A phenylalanine on a strand near the N-terminus anchors this site, between the strand's exposed backbone and a hydrophobic patch on the neighbouring helices. The target is a RelE/ParE family toxin from an Actinomycetes type II toxin-antitoxin system, and the binder is a nanobody.

Target: MSLAFEFHPEADAEFDADVFWYEDREPGLGRRFRMQVGAAVDAVVQDPEAWAVWPGWDREPVVRSKGVHSFSYRVVYFAQDDVLTIVAVANTKRRPGYWRDRVGV

Starting nanobody: QVQLQESGGGLVQPGGSLRLSCAASGFTSSKGSTSWVRQAPGEGREWVSTIIDIFDSTYYADSVKGRFTIARDNVKNTLYLLMDSLKSDDTAVYYCARGKGSGPGNLYWGQGTQVTVSS

In silico complex, binder last:
Amino acid sequence: MSLAFEFHPEADAEFDADVFWYEDREPGLGRRFRMQVGAAVDAVVQDPEAWAVWPGWDREPVVRSKGVHSFSYRVVYFAQDDVLTIVAVANTKRRPGYWRDRVGV
Amino acid sequence: QVQLQESGGGLVQPGGSLRLSCAASGFTSSKGSTSWVRQAPGEGREWVSTIIDIFDSTYYADSVKGRFTIARDNVKNTLYLLMDSLKSDDTAVYYCARGKGSGPGNLYWGQGTQVTVSS
């Protein structure tokens, strides 16, 4: 297990925004979204190497993603130097790889 | 300025209990994890437990599972480690740690609190 888990600051902000967006559409929906992202994060933390490498990713650190149940989202992450970093809670309808500049910086 | 401060360590007999605290200040995000890591004399650092605040998710090393409980008080911004059924092998300096969110090897650490399990 990594010694630490973090959200990249931009991933943190976009996740908050999407939770609030869902909650504004329907009371309780933001909470359900957060819970399903939490379940995906749980799977990632327990076995960081179990999930698919991002398509076409050919550099270090290796970037992987895990699907979020019931929502069209993926948790995009990498593990490096005892830290597991969430680089995006990515809506799959956004430009694939929009988060690429968050890796390794 | 970011600060982590551990407290609550001490001398306890085998089978005893302790509660460690980690007070955190200066962090602007509540979504990261905070971990307990311990280091026994002459040993490397050993991960003990992690909590991910936003998801209320907790994780434990096999060596402490069922005996230790991690918990967080978000109002006080304080992390706890409840240690039950302590063994001599649990003797170590206990640190809380949190990632900085960027850059390799970037962790914030506390100063540590000594736990000694001895009869």

All structures and binding outcomes here are computed predictions, not measurements. Numbering is sequential along each chain, with no antibody scheme, and every swap is in the binder.

## Asparagine at 99

In CDR3, Gly99 hydrogen-bonds through its backbone to target Glu6. What happens if we change glycine 99 to asparagine?

Result: The variant ranks worse than the start. Asn99 bonds to target Glu6 and the Phe5 backbone, but binder Leu107 loses target Leu3, so the new bonds may come at the cost of nearby packing.

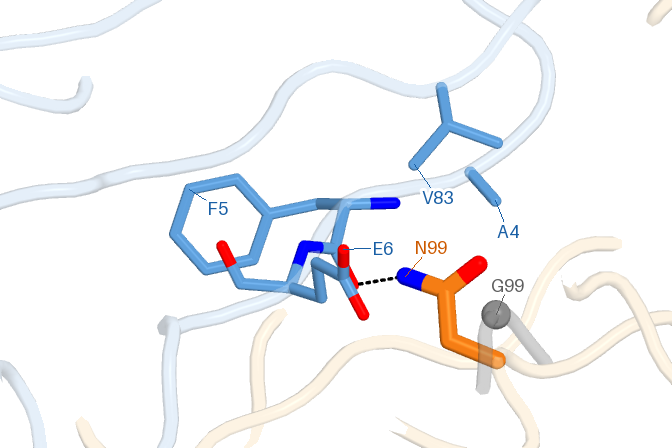
Glycine 99 to asparagine near target Phe5 and Glu6, with the old residue gray, the new orange and the target blue. Each close-up shows one of several predicted models, with close polar atoms joined by dashes; the text goes by what most predictions agree on, which may be fewer bonds.

## Alanine at 99

Would a smaller swap beside target Glu6, glycine 99 to alanine, fare differently?

Result: Computed binding is about level, and glycine stays. Ala99 trades the Glu6 bond for contact with target Val83, apparently an even exchange.

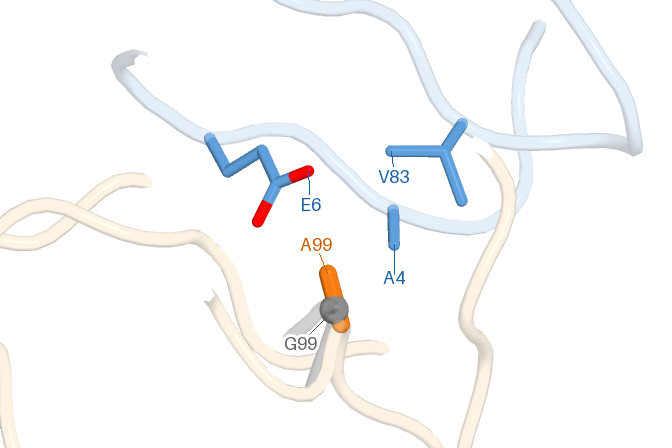
Glycine 99 to alanine near target Ala4, Glu6 and Val83.

## Asparagine at 32

In CDR1, Gly32 only grazes target Phe5 and Glu6. What does glycine 32 to asparagine do?

Result: Computed binding goes up, making this the best design so far. Asn32 rests against target Glu6 and hydrogen-bonds to the Phe7 backbone, probably securing more of the strand.

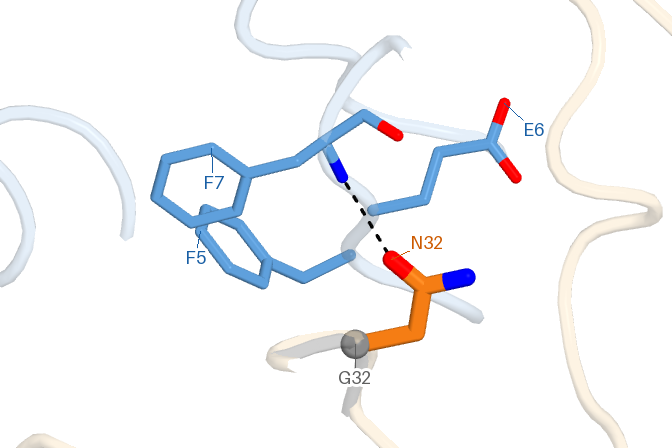
Glycine 32 to asparagine beside target Phe5, Glu6 and Phe7.

## Lysine at 52

Ile52 in CDR2 lies against target Phe5. What should we expect from isoleucine 52 to lysine?

Result: It ranks far worse, with no reliable model of the complex. A charge is probably costly on this hydrophobic surface.

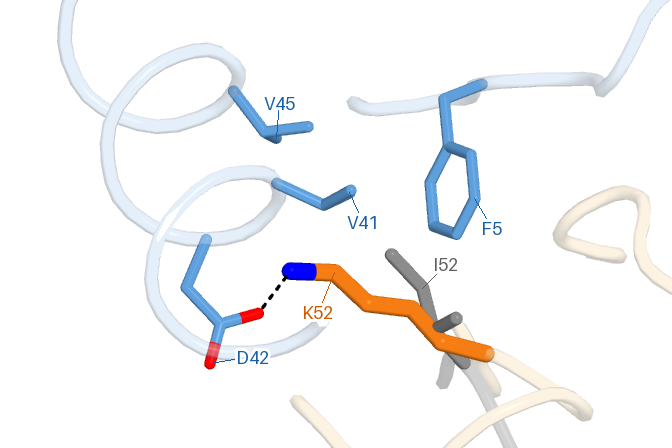
Isoleucine 52 to lysine near target Phe5, Val41, Asp42 and Val45.

## Aspartate at 54

Nearby, binder Ile54 leans on target Arg34. How does isoleucine 54 to aspartate fare?

Result: Computed binding drops sharply, and the binder's placement becomes uncertain. Despite the opposite charges, aspartate may be too short and polar to replace the packing.

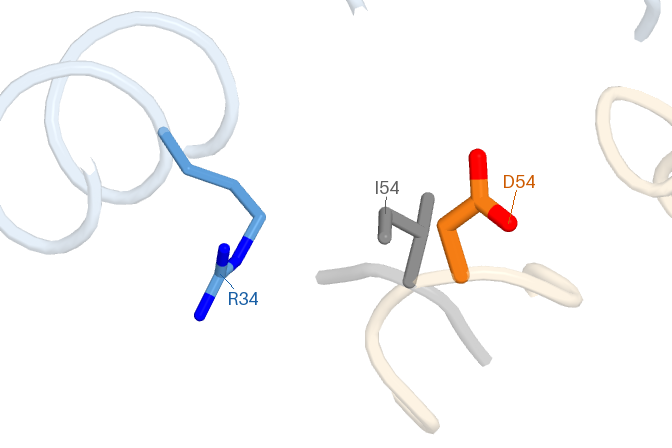
Isoleucine 54 to aspartate, laid onto the earlier design's pose beside target Arg34.

## Tyrosine at 55, lysine at 105

Phe55 in CDR2 nestles among target Phe7, Phe15, Arg34, Val37, Gly38 and Val41, while Gly105 in CDR3 skims target Gln80, Asp81 and Val83. What if we combine phenylalanine 55 to tyrosine with glycine 105 to lysine?

Result: The pair badly underperforms in silico and gives no dependable pose. A buried hydroxyl or a crowded loop could be responsible, but we cannot separate the swaps.

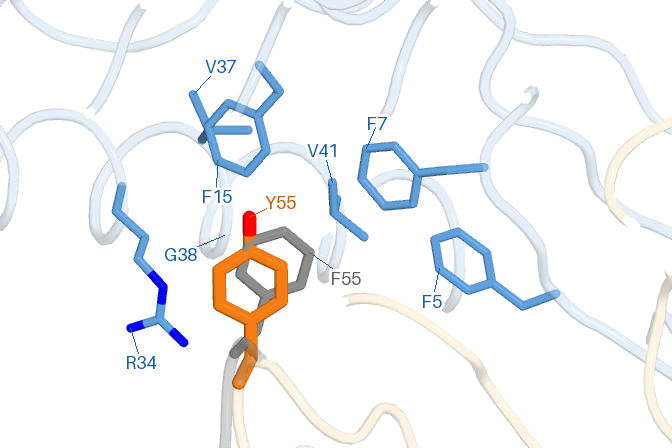
Phenylalanine 55 to tyrosine among target Phe7, Phe15, Val37 and Val41.

## Isoleucine at 55

With Phe55 filling that hydrophobic pocket, what about phenylalanine 55 to isoleucine alone?

Result: The swap is predicted to weaken binding. Ile55 touches target Gly38, Val41 and Asp42, leaving Phe7 and Phe15 to binder Ile54, which also gains a backbone bond to target Arg34. This rearrangement seems not to make up for the ring.

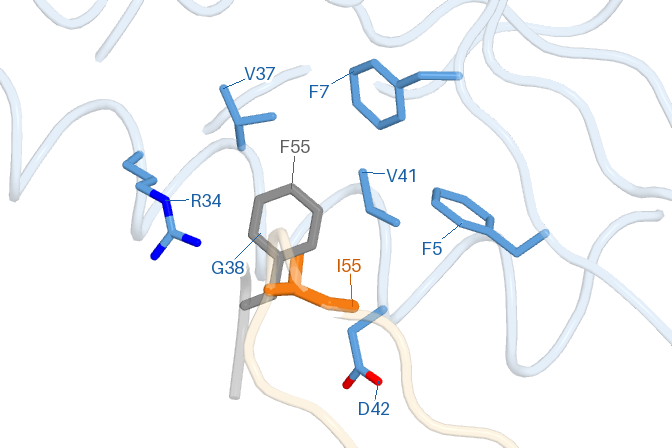
Phenylalanine 55 to isoleucine near target Gly38, Val41 and Asp42.

## Leucine at 55

And in the same pocket, phenylalanine 55 to leucine?

Result: The variant ranks far worse than the best design so far. Leu55 keeps most of the ring's partners, but binder Lys31 loses target Phe7 and Phe15, and packing on target Arg34 disappears. The ring may support its neighbours, though contacts alone hardly explain so large a fall.

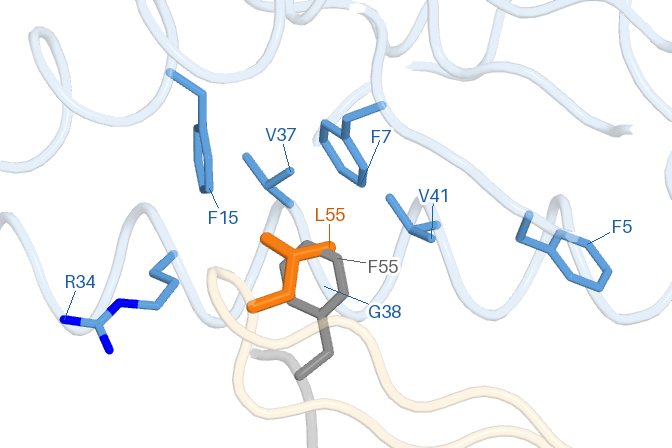
Phenylalanine 55 to leucine among target Phe7, Phe15 and Arg34.

## Arginine at 35

Ser35 in CDR1 hydrogen-bonds to the backbone of target Leu3. What follows from serine 35 to arginine?

Result: Computed binding goes down steeply, and no convincing pose emerges. There is probably no room for a long, charged side chain so near the strand.

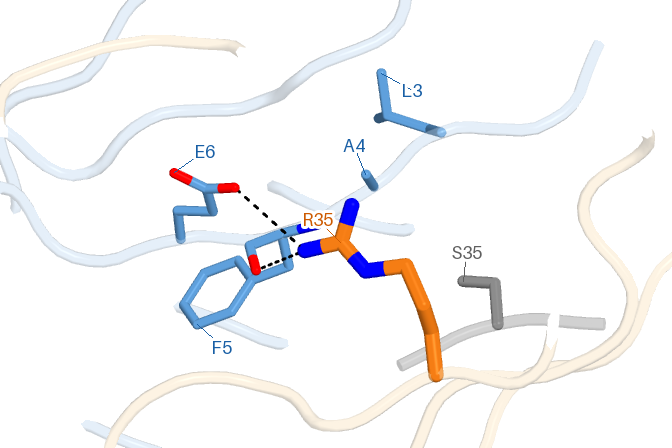
Serine 35 to arginine beside target Leu3, Ala4 and Phe5.

## Histidine at 32

Binder Asn32 touches target Glu6 and bonds to the Phe7 backbone. How does asparagine 32 to histidine compare?

Result: It underperforms in silico. His32 makes only faint contact with either residue, suggesting that the lost interactions matter.

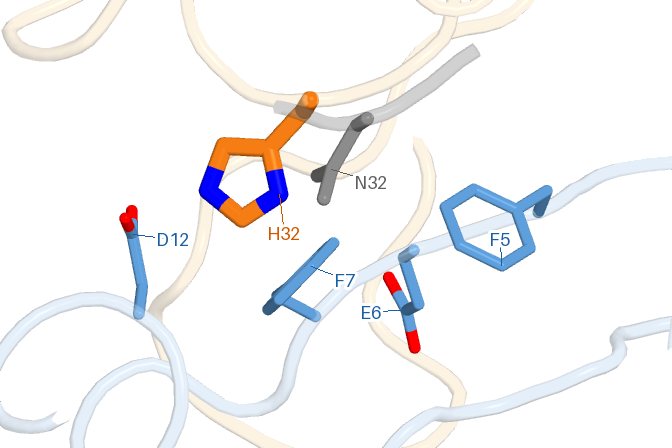
Asparagine 32 to histidine beside target Glu6 and Phe7.

## Methionine at 33 and 55

Ser33 in CDR1 touches target Phe5 and bonds to its backbone through both main chain and hydroxyl, while binder Phe55 occupies the pocket. What comes of serine 33 to methionine with phenylalanine 55 to methionine?

Result: Together they are predicted to weaken binding greatly. The binder shifts: Met33 meets target Ala4 and Phe5 without the hydrogen bonds, Met55 retains only target Gly38, and binder Asn32 and Ile54 lose their holds. Either swap could drive this.

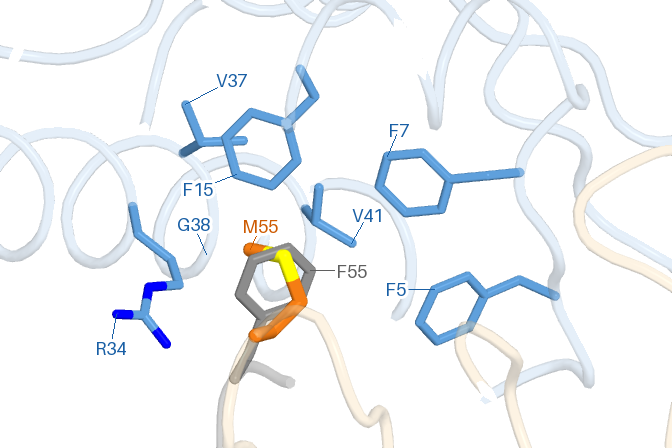
Phenylalanine 55 to methionine near target Phe7, Phe15 and Gly38.

## Glycine at 33

Consider again binder Ser33 and its bonds to target Phe5. What does serine 33 to glycine do?

Result: The variant ranks better and becomes the best design so far. Gly33 keeps only the main-chain bond, and binder Leu107 loses target Leu3. The contacts do not explain the gain; perhaps glycine lets the backbones pair with less strain.

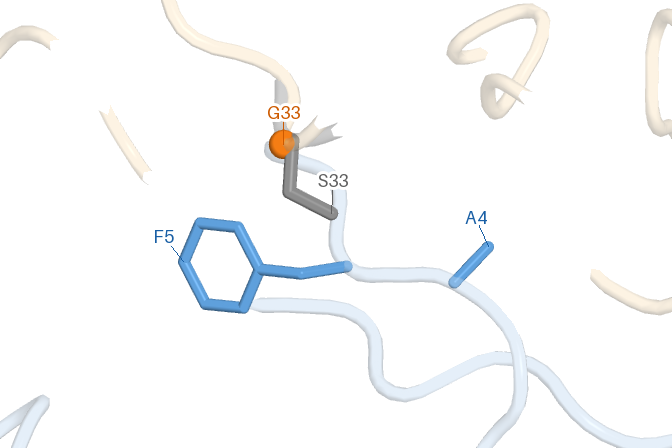
Serine 33 to glycine opposite target Ala4 and Phe5.

## Tyrosine at 54

Binder Ile54 still rests on target Arg34. What about isoleucine 54 to tyrosine?

Result: It outperforms the best design so far in silico and is kept. Tyr54 spans target Phe15 and Arg34, binder Phe55 releases that arginine, and binder Gly105 gains a backbone bond with target Asp81. An aromatic ring plausibly suits both a phenyl group and arginine's long side chain.

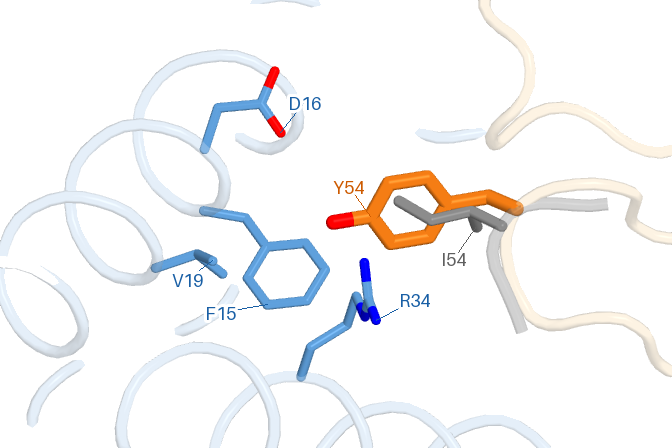
Isoleucine 54 to tyrosine near target Phe15 and Arg34.

## Alanine at 99 again

Binder Gly99 now only brushes target Ala4 and Glu6. How does glycine 99 to alanine fare in this setting?

Result: It ranks about the same, so glycine remains. Ala99 presses on target Glu6 while binder Gly103 loses its bond to that residue, changes that may cancel.

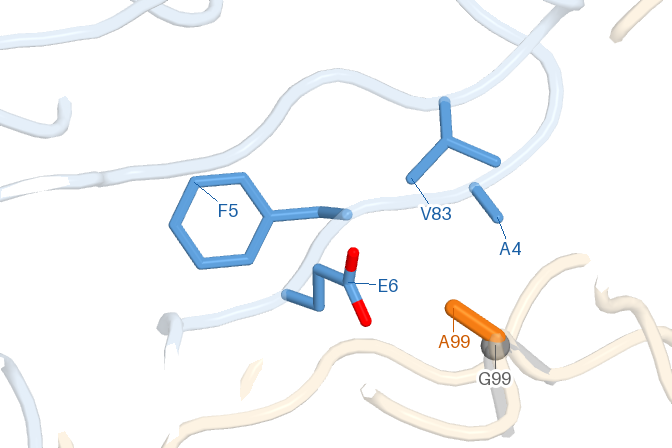
Glycine 99 to alanine beside target Ala4 and Glu6.

## Alanine at 102, isoleucine at 107

In CDR3, Ser102 scarcely reaches target Glu6 and Val105, and Leu107 sits against target Val83. What happens with serine 102 to alanine plus leucine 107 to isoleucine?

Result: The pair is predicted to strengthen binding, and both carry forward. Ala102 stays peripheral, while Ile107 contacts target Ala4, Asp82 and Val83. Broader packing may contribute, but neither swap is tested alone.

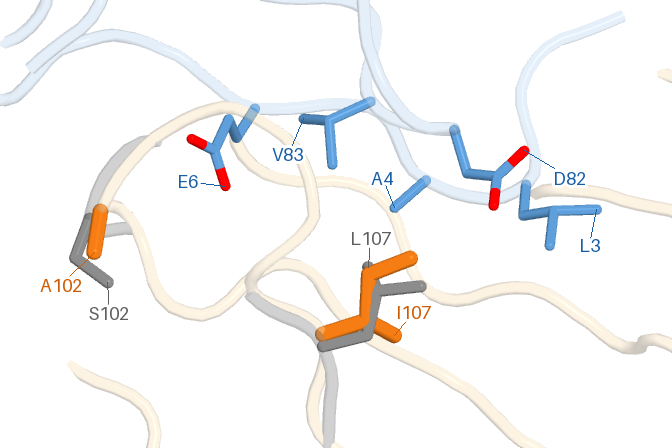
Serine 102 to alanine and leucine 107 to isoleucine near target Ala4, Glu6, Asp82 and Val83.

## Tyrosine at 32

Binder Asn32 still holds target Glu6 and the Phe7 backbone. What do you expect from asparagine 32 to tyrosine?

Result: Computed binding hardly moves, and asparagine stays. Tyr32 touches both residues and keeps the backbone bond that histidine loses, so that bond seems to matter more than size.

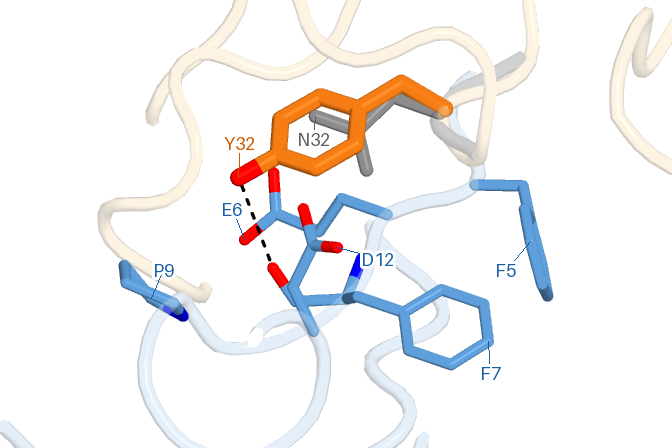
Asparagine 32 to tyrosine beside target Glu6, Phe7 and Pro9.

## What does this target want?

The best design overall ranks far better than the start and has a confidently predicted interface. It carries Asn32, Gly33, Tyr54, Ala102 and Ile107.

Final nanobody: QVQLQESGGGLVQPGGSLRLSCAASGFTSSKNGTSWVRQAPGEGREWVSTIIDYFDSTYYADSVKGRFTIARDNVKNTLYLLMDSLKSDDTAVYYCARGKGAGPGNIYWGQGTQVTVSS

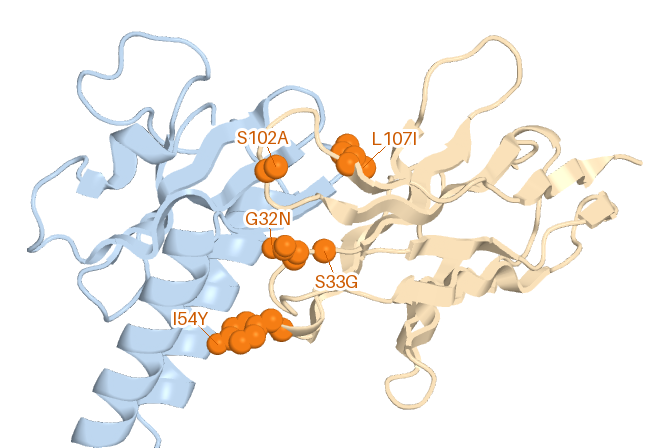
The final complex, with the target pale blue, the binder pale orange and the changed side chains as orange spheres.

Along the target's strand, the predictions favor a close approach and bonds to its backbone: binder glycine at 33, serine at 35, and asparagine or tyrosine at 32. On the hydrophobic patch, they favor binder isoleucine at 52, tyrosine at 54 and especially phenylalanine at 55. In CDR3, they favor glycine or alanine at 99, and Ala102 with Ile107 as a pair.

Untested contacts complete the modelled interface. Binder Lys31 forms salt bridges with target Asp12 and Asp16, binder Tyr59 bonds to target Asp42, and framework Val37, Arg45, Trp47 and Trp109 surround target Leu3.

The predictions disfavor the charged swaps tried at binder positions 35, 52 and 54, aliphatic replacements at 55, histidine at 32 and asparagine at 99.